Supplementary Note: Stepwise mutation of an antibody Fv against a bacterial DNA-binding protein

The target is a bacterial DNA-binding protein, shown here as a 75-residue chain that may be one domain of a longer protein. The binder is an antibody Fv made of a heavy (VH) and a light (VL) variable domain. Residues are numbered sequentially along each chain shown, not by an antibody numbering scheme.

Target sequence: MAECLKKADLILNGQAAREEVSDWACEYVAAHDPEVEDENVWEMLVYLSGFDLKDSPDSYLHTTEELREWMQGYK

Starting binder sequence: VH: EVQLVESGGGVVQPGGSLRLSCAVSGFTFSSYSMHWVRQAPGKGLDWVSLISSSGGTTYYADSVKGRFTISRDSSKNSLYLQMNSLRTEDTALYYCAKSRREGAPFGLIGLDIWGQGTMVTVSS VL: DIQMTQSPSSLSASVGDRVTITCRASQSVAYYLNWYQQKPGKAPKLLIYVVRKLQSGVPSRFSGSGSGTDFTLTISSLQPEDFATYYCQQSSSHSITFGPGTKVDIK

The target surface considered here combines helical residues (S22, C26, V29, E39, N40, W42, E43, V46, Y47, S49, G50, E66, W70, Y74) with loop residues (D33, P34, V36, E37, D38, F51, D52, L53, D55, L61, H62). It is rich in acidic side chains, interspersed with aromatic and aliphatic ones. All structures are computed models, and whether a mutation strengthens, weakens or preserves binding is likewise a computed judgement, not a measurement. In each trial, "the parent sequence" means the best design so far.

Trial 1. VL A30R in the binder, when compared with the parent sequence, is predicted to produce far tighter binding. Position 30 lies in CDR-L1. The parent sequence, with alanine here, has no reliably modelled placement on the target, so there are no earlier contacts to compare. With arginine, the model shows a salt bridge to target D52, hydrogen bonds to S22 and to the backbone of S49, and contact with S49 and L53. A plausible reason is that arginine brings a positive charge to an acidic residue, which alanine cannot do. R30 is carried forward.

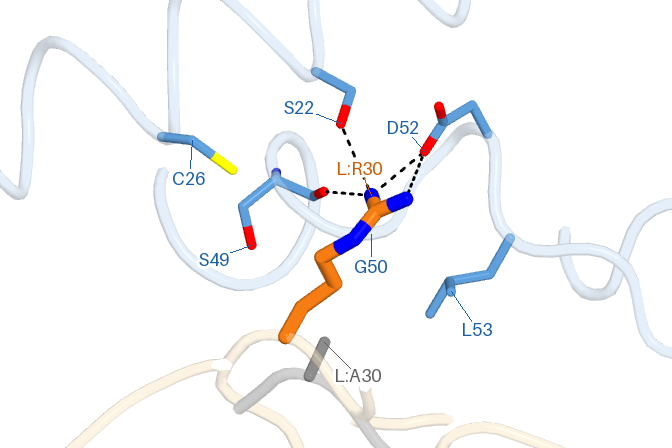
Close-up of VL A30R, with the old side chain in gray, the new one in orange and target residues S22, C26, S49, G50, D52 and L53 in blue. These views use one predicted model apiece and draw its polar contacts as dashes; the description keeps to bonds found in a majority of the models.

Trial 2. If VL S28F is applied to the parent sequence, predicted binding goes down sharply. Position 28 is also in CDR-L1, and both serine and phenylalanine make only marginal contact with target L53. The differences appear elsewhere. VL Y31 loses its contacts with W42 and S49, and VL K53 loses its hydrogen bond to the backbone of E37. In exchange, the backbone of VH F106 hydrogen-bonds to E66, and VL R52 touches P34. The bulk of phenylalanine may disturb the neighboring contacts, since it gains little of its own. The parent sequence is unchanged.

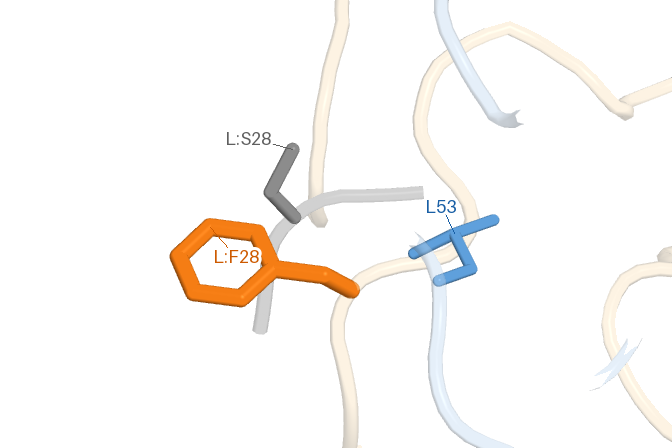
Close-up of VL S28F beside target residue L53.

Trial 3. Introduced into the parent sequence, VH R101F + VL Y32T produces a large predicted loss in binding to the target. In the parent sequence, R101 in CDR-H3 forms a salt bridge with target E43, hydrogen-bonds to N40 and Y74, and lies against W70. Y32 in CDR-L1 touches V46, Y47, G50, L53, L61 and H62, with hydrogen bonds to H62 and to the backbone of Y47. The double mutant has no dependable modelled pose. The pair removes both a positive charge and a large aromatic ring, which may explain the loss, but the two effects cannot be separated. The parent sequence stays in place.

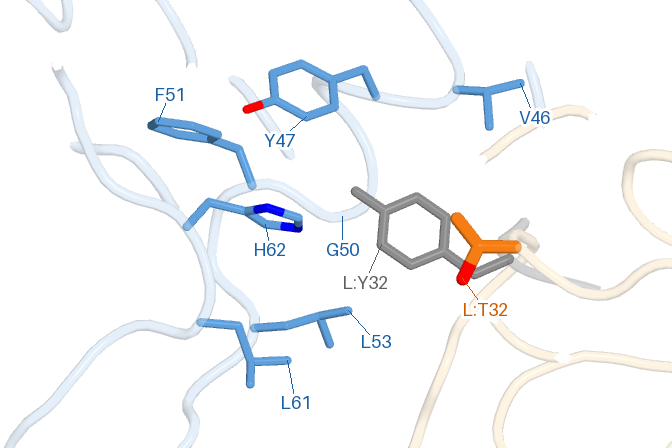
Close-up of VL Y32T, with target residues V46, Y47, G50, F51, L53, L61 and H62.

Trial 4. VL S92Y vs. the parent sequence: predicted to be far weaker. Position 92 is in CDR-L3, where the parent serine only grazes target L53 and L61. With tyrosine, the modelled complex is no longer defined well enough to read contacts. Since serine contributes little directly, the loss is unlikely to come from a missing interaction; the larger tyrosine side chain may simply fit poorly here. The mutation is not carried forward.

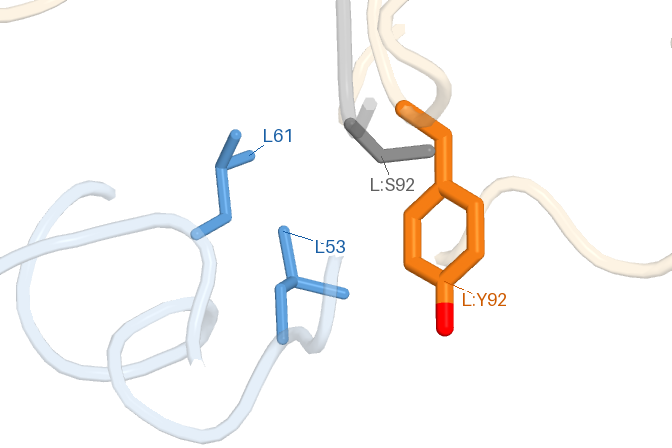
Close-up of VL S92Y, with target residues L53 and L61.

Trial 5. The binder with VL R30S + VL K53I is predicted to underperform the parent sequence by a wide margin. In CDR-L1, S30 keeps only slight contact with target S49 and L53, losing the salt bridge to D52 and the hydrogen bonds to S22 and the S49 backbone. In CDR-L2, I53 touches E39 and W42 but gives up lysine's hydrogen bond to the E37 backbone. Farther away, VH R100 loses its salt bridge with E39, VL Y31 loses S49, and VH L108 exchanges contact with V46 for contact with Y47. Both mutations remove a positive charge near acidic residues, a likely contributor, though their shares are unresolved. The parent sequence is retained.

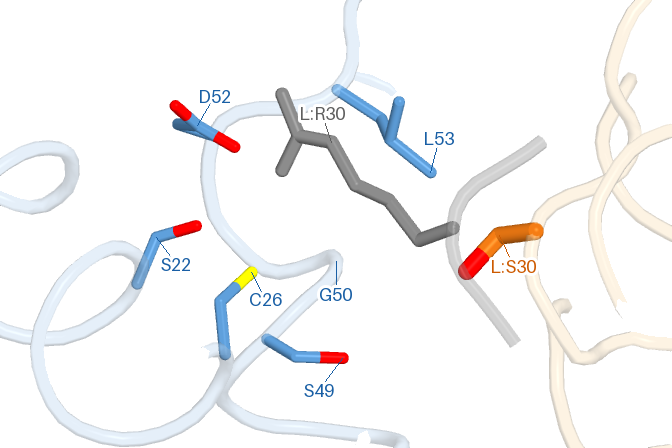
Close-up of VL R30S, with target residues S22, C26, S49, G50, D52 and L53.

Trial 6. The outcome of VH P105R + VL R52K for engagement of the target is a large predicted loss. In the parent sequence, P105 in CDR-H3 rests against target Y47, E66 and W70. R52 in CDR-L2 forms a salt bridge with D33, hydrogen-bonds to the backbone of V36 and touches W42. No trustworthy pose emerges for the double mutant. Lysine keeps the charge at position 52, so loss of charge cannot be the reason there. Replacing compact proline with long, charged arginine may be the more disruptive change, but this trial does not isolate it. Neither mutation is kept.

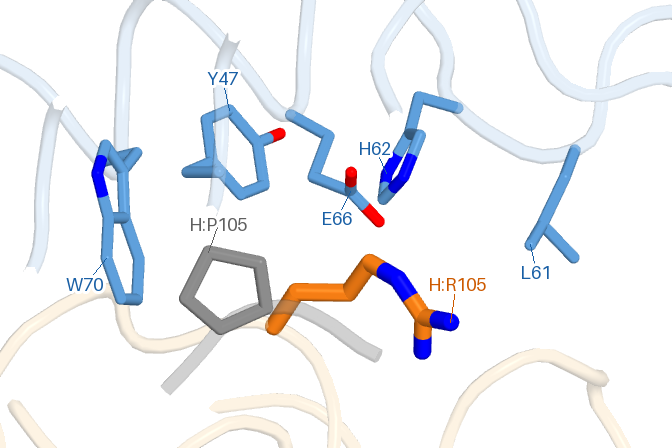
Close-up of VH P105R, with target residues Y47, L61, H62, E66 and W70.

Trial 7. VL K53Y in the binder, when compared with the parent sequence, is predicted to produce far looser binding. K53 in CDR-L2 hydrogen-bonds to the backbone of target E37 and lies against W42. With tyrosine, the model gives no pose firm enough to show replacement contacts. Tyrosine could in principle stack on W42, but it lacks lysine's positive charge, which probably suits a stretch containing E37, D38 and E39. The parent sequence keeps K53.

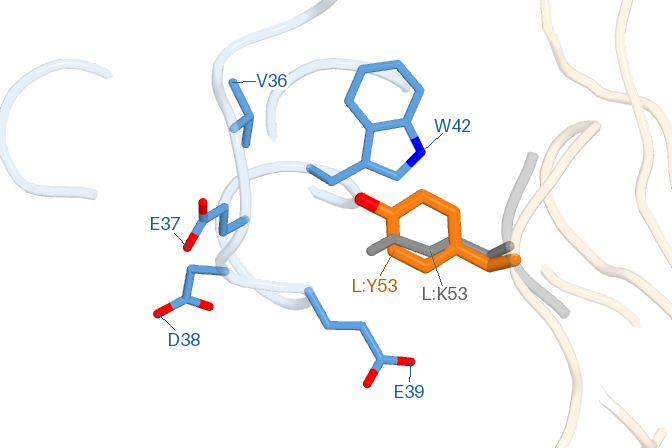
Close-up of VL K53Y, with target residues V36, E37, D38, E39 and W42.

Trial 8. If VH R101Y + VH G103V is applied to the parent sequence, predicted binding drops steeply. Both positions are in CDR-H3. R101 provides the salt bridge with target E43, hydrogen bonds to N40 and Y74, and contact with W70, whereas G103 only brushes W70. The mutant complex has no well-defined modelled pose. Tyrosine cannot replace the positive charge facing E43, a plausible cause, but a contribution from valine at 103 cannot be excluded. The parent sequence is unchanged.

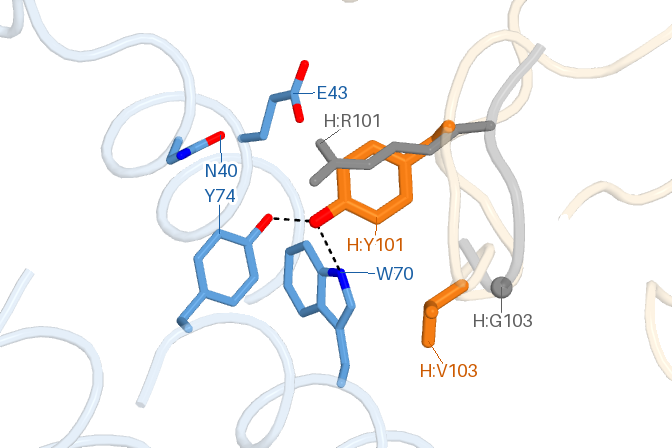
Close-up of VH R101Y + VH G103V, with target residues N40, E43, W70 and Y74.

Trial 9. Introduced into the parent sequence, VL H94K produces no clear net change in predicted binding to the target. H94 in CDR-L3 hydrogen-bonds to target D55 through both its backbone and its side chain, and also touches L61. K94 stays against D55 and forms a salt bridge with it, but the hydrogen bonds and the L61 contact are gone. The new charge pairing may roughly offset what is lost. Without a predicted advantage, the mutation is not adopted, and H94 remains.

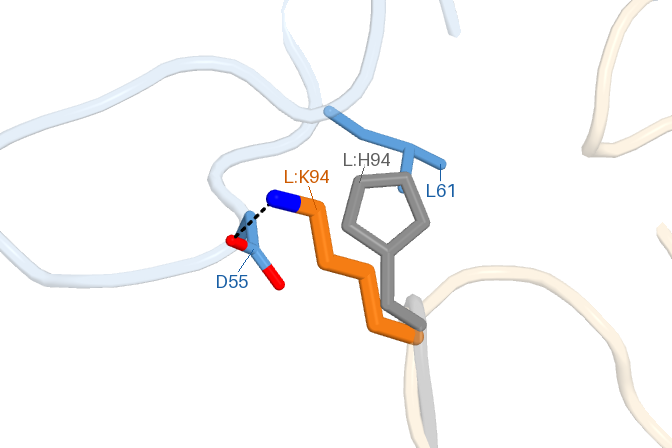
Close-up of VL H94K, with target residues D55 and L61.

Trial 10. VL R30Y vs. the parent sequence: predicted to be far weaker. R30 supplies the salt bridge to target D52, the hydrogen bonds to S22 and the S49 backbone, and contact with S49 and L53. The tyrosine variant yields no modelled pose that can be relied on. Here position 30 is changed alone, so the predicted loss belongs to this residue. Tyrosine is large and polar but uncharged, which suggests that size alone does not replace arginine near D52. R30 is retained.

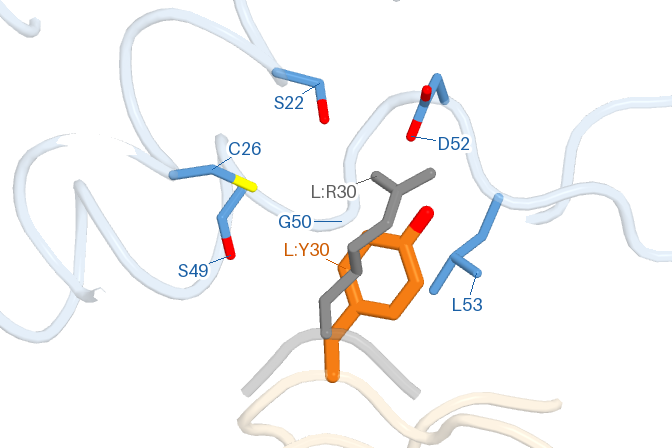
Close-up of VL R30Y, with target residues S22, C26, S49, G50, D52 and L53.

Trial 11. The binder with VL S92A is predicted to outbind the parent sequence. Alanine in CDR-L3 touches target L53 and L61 as lightly as serine did. The recorded difference is next door, where the side chain of VL H94 gains a hydrogen bond to the backbone of L61. A small, nonpolar residue may suit the surroundings of L53 and L61, although the contacts at position 92 do not themselves account for the gain. A92 joins R30 in the new parent sequence.

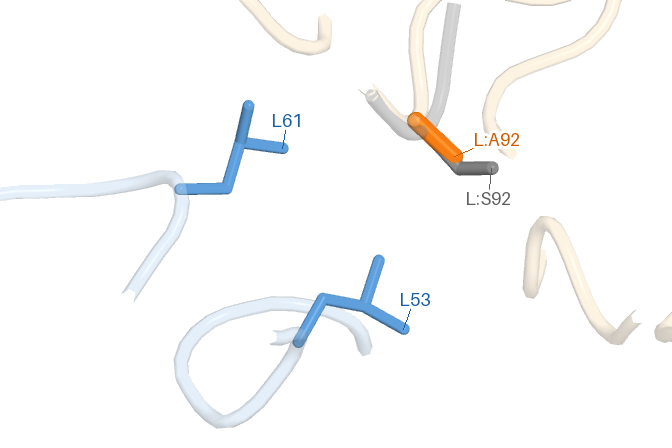
Close-up of VL S92A, with target residues L53 and L61.

Trial 12. The outcome of VH R101K for engagement of the target is a predicted loss, though not one of the largest. K101 in CDR-H3 preserves the salt bridge with target E43 and the contact with W70. It loses arginine's hydrogen bonds to N40 and Y74, and VH L108 no longer touches E43. Lysine has the same charge but fewer hydrogen-bonding groups, which may explain the deficit. The parent sequence keeps R101.

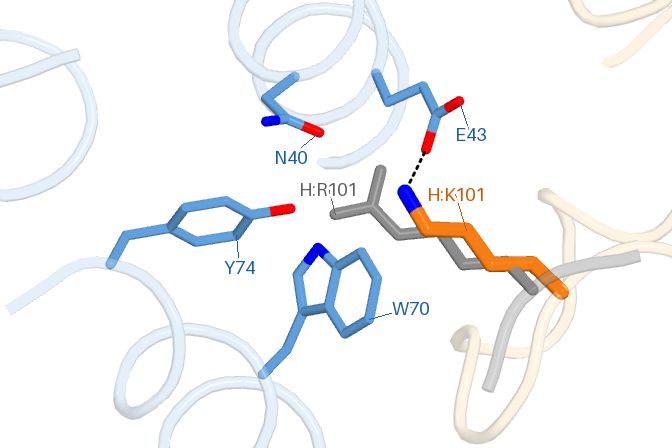
Close-up of VH R101K, with target residues N40, E43, W70 and Y74.

Trial 13. VL K53R + VL S91D in the binder, when compared with the parent sequence, is predicted to produce tighter binding. In CDR-L2, R53 hydrogen-bonds to the backbone of target V36, E37 and D38 and touches E37, E39 and W42, where lysine reached only the E37 backbone and W42. In CDR-L3, both serine and aspartate at position 91 make only slight contact with L61. VH L108 loses its contact with V46. The wider contacts of R53 make it the likelier source of the gain, but the mutations are not tested apart. Both are carried forward.

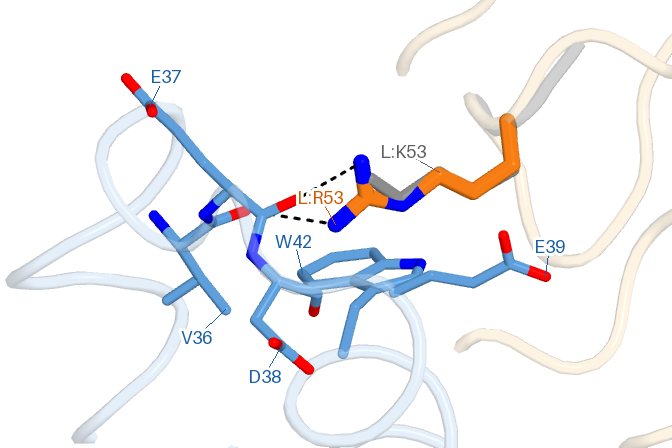
Close-up of VL K53R, with target residues V36, E37, D38, E39 and W42.

Trial 14. If VH R101K is applied to the new parent sequence, predicted binding stays about flat. R101 now forms a salt bridge with target E43, touches E43 and W70, and hydrogen-bonds to Y74. K101 keeps the salt bridge and the W70 contact, and exchanges the Y74 hydrogen bond for one to N40. That exchange may explain why the substitution costs less here than in trial 12, where both hydrogen bonds disappeared. The parent sequence retains R101.

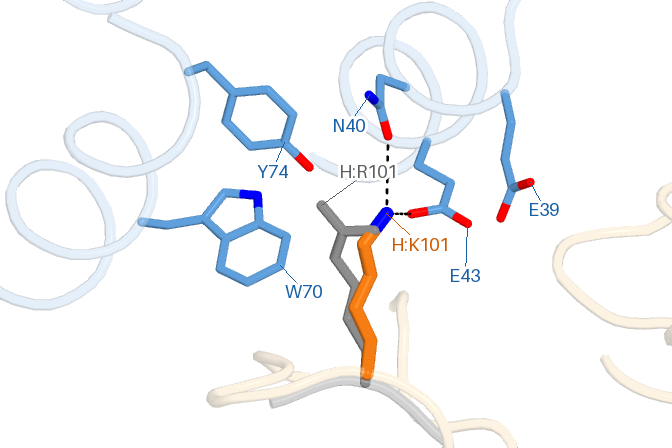
Close-up of VH R101K in the later parent sequence, with target residues E39, N40, E43, W70 and Y74.

Trial 15. Introduced into the parent sequence, VH G103N produces no clear net change in predicted binding to the target. Glycine and asparagine at this CDR-H3 position both make only fringe contact with target W70. Asparagine's added polarity finds no recorded partner, consistent with the flat result. G103 is kept.

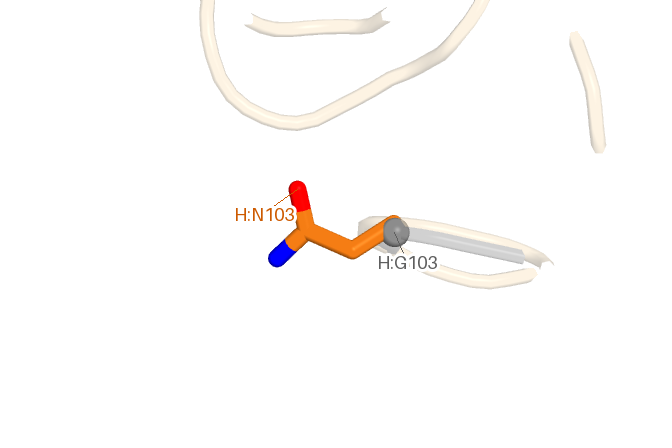
Close-up of VH G103N, with no target residue close enough to be drawn.

The best design overall is the one from trial 13, which carries VL A30R, K53R, S91D and S92A and is predicted to bind far better than the starting binder.

Final binder sequence: VH: EVQLVESGGGVVQPGGSLRLSCAVSGFTFSSYSMHWVRQAPGKGLDWVSLISSSGGTTYYADSVKGRFTISRDSSKNSLYLQMNSLRTEDTALYYCAKSRREGAPFGLIGLDIWGQGTMVTVSS VL: DIQMTQSPSSLSASVGDRVTITCRASQSVRYYLNWYQQKPGKAPKLLIYVVRRLQSGVPSRFSGSGSGTDFTLTISSLQPEDFATYYCQQDASHSITFGPGTKVDIK

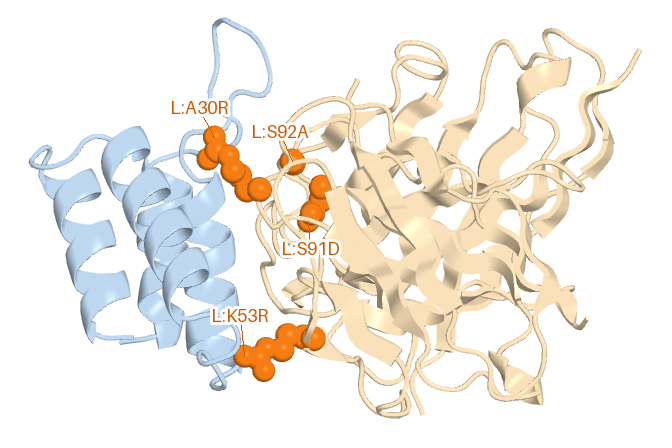
The whole final complex, with the target in pale blue, the binder in pale orange and the side chains that differ from the start as orange spheres.

In summary, the predictions favor a binder that answers this target's acidic surface with well-placed positive charge. At VL 30, arginine is preferred: it pairs with target D52, and both serine (tested alongside K53I) and tyrosine (tested alone) fare far worse. At VL 53, a long basic side chain suits the E37 to E39 stretch. Tyrosine alone is strongly disfavored, isoleucine appears only in a losing pair, and arginine appears in a winning pair with S91D. At VH 101, a positive charge facing E43 is favored. Lysine ranges from worse to equivalent depending on the parent sequence, while phenylalanine and tyrosine occur only in losing pairs. VH R100, modelled in salt bridges with E39 and E43, fits the same pattern but is never varied.

The nonpolar and aromatic parts of the site call for shape as well as charge. VL Y32 spans V46, Y47, L53, L61 and H62, and VH P105 rests against Y47, E66 and W70. Both seem worth keeping, although each is tested only in combination, as is VL R52 beside D33. Near L53 and L61, VL 92 favors small alanine over serine and strongly disfavors tyrosine, while phenylalanine at VL 28 is also costly. VL 94 accepts histidine or lysine opposite D55, and VH 103 tolerates glycine or asparagine. The predictions therefore advise against removing basic residues that face acidic ones, and against adding aromatic bulk at VL 28 or VL 92.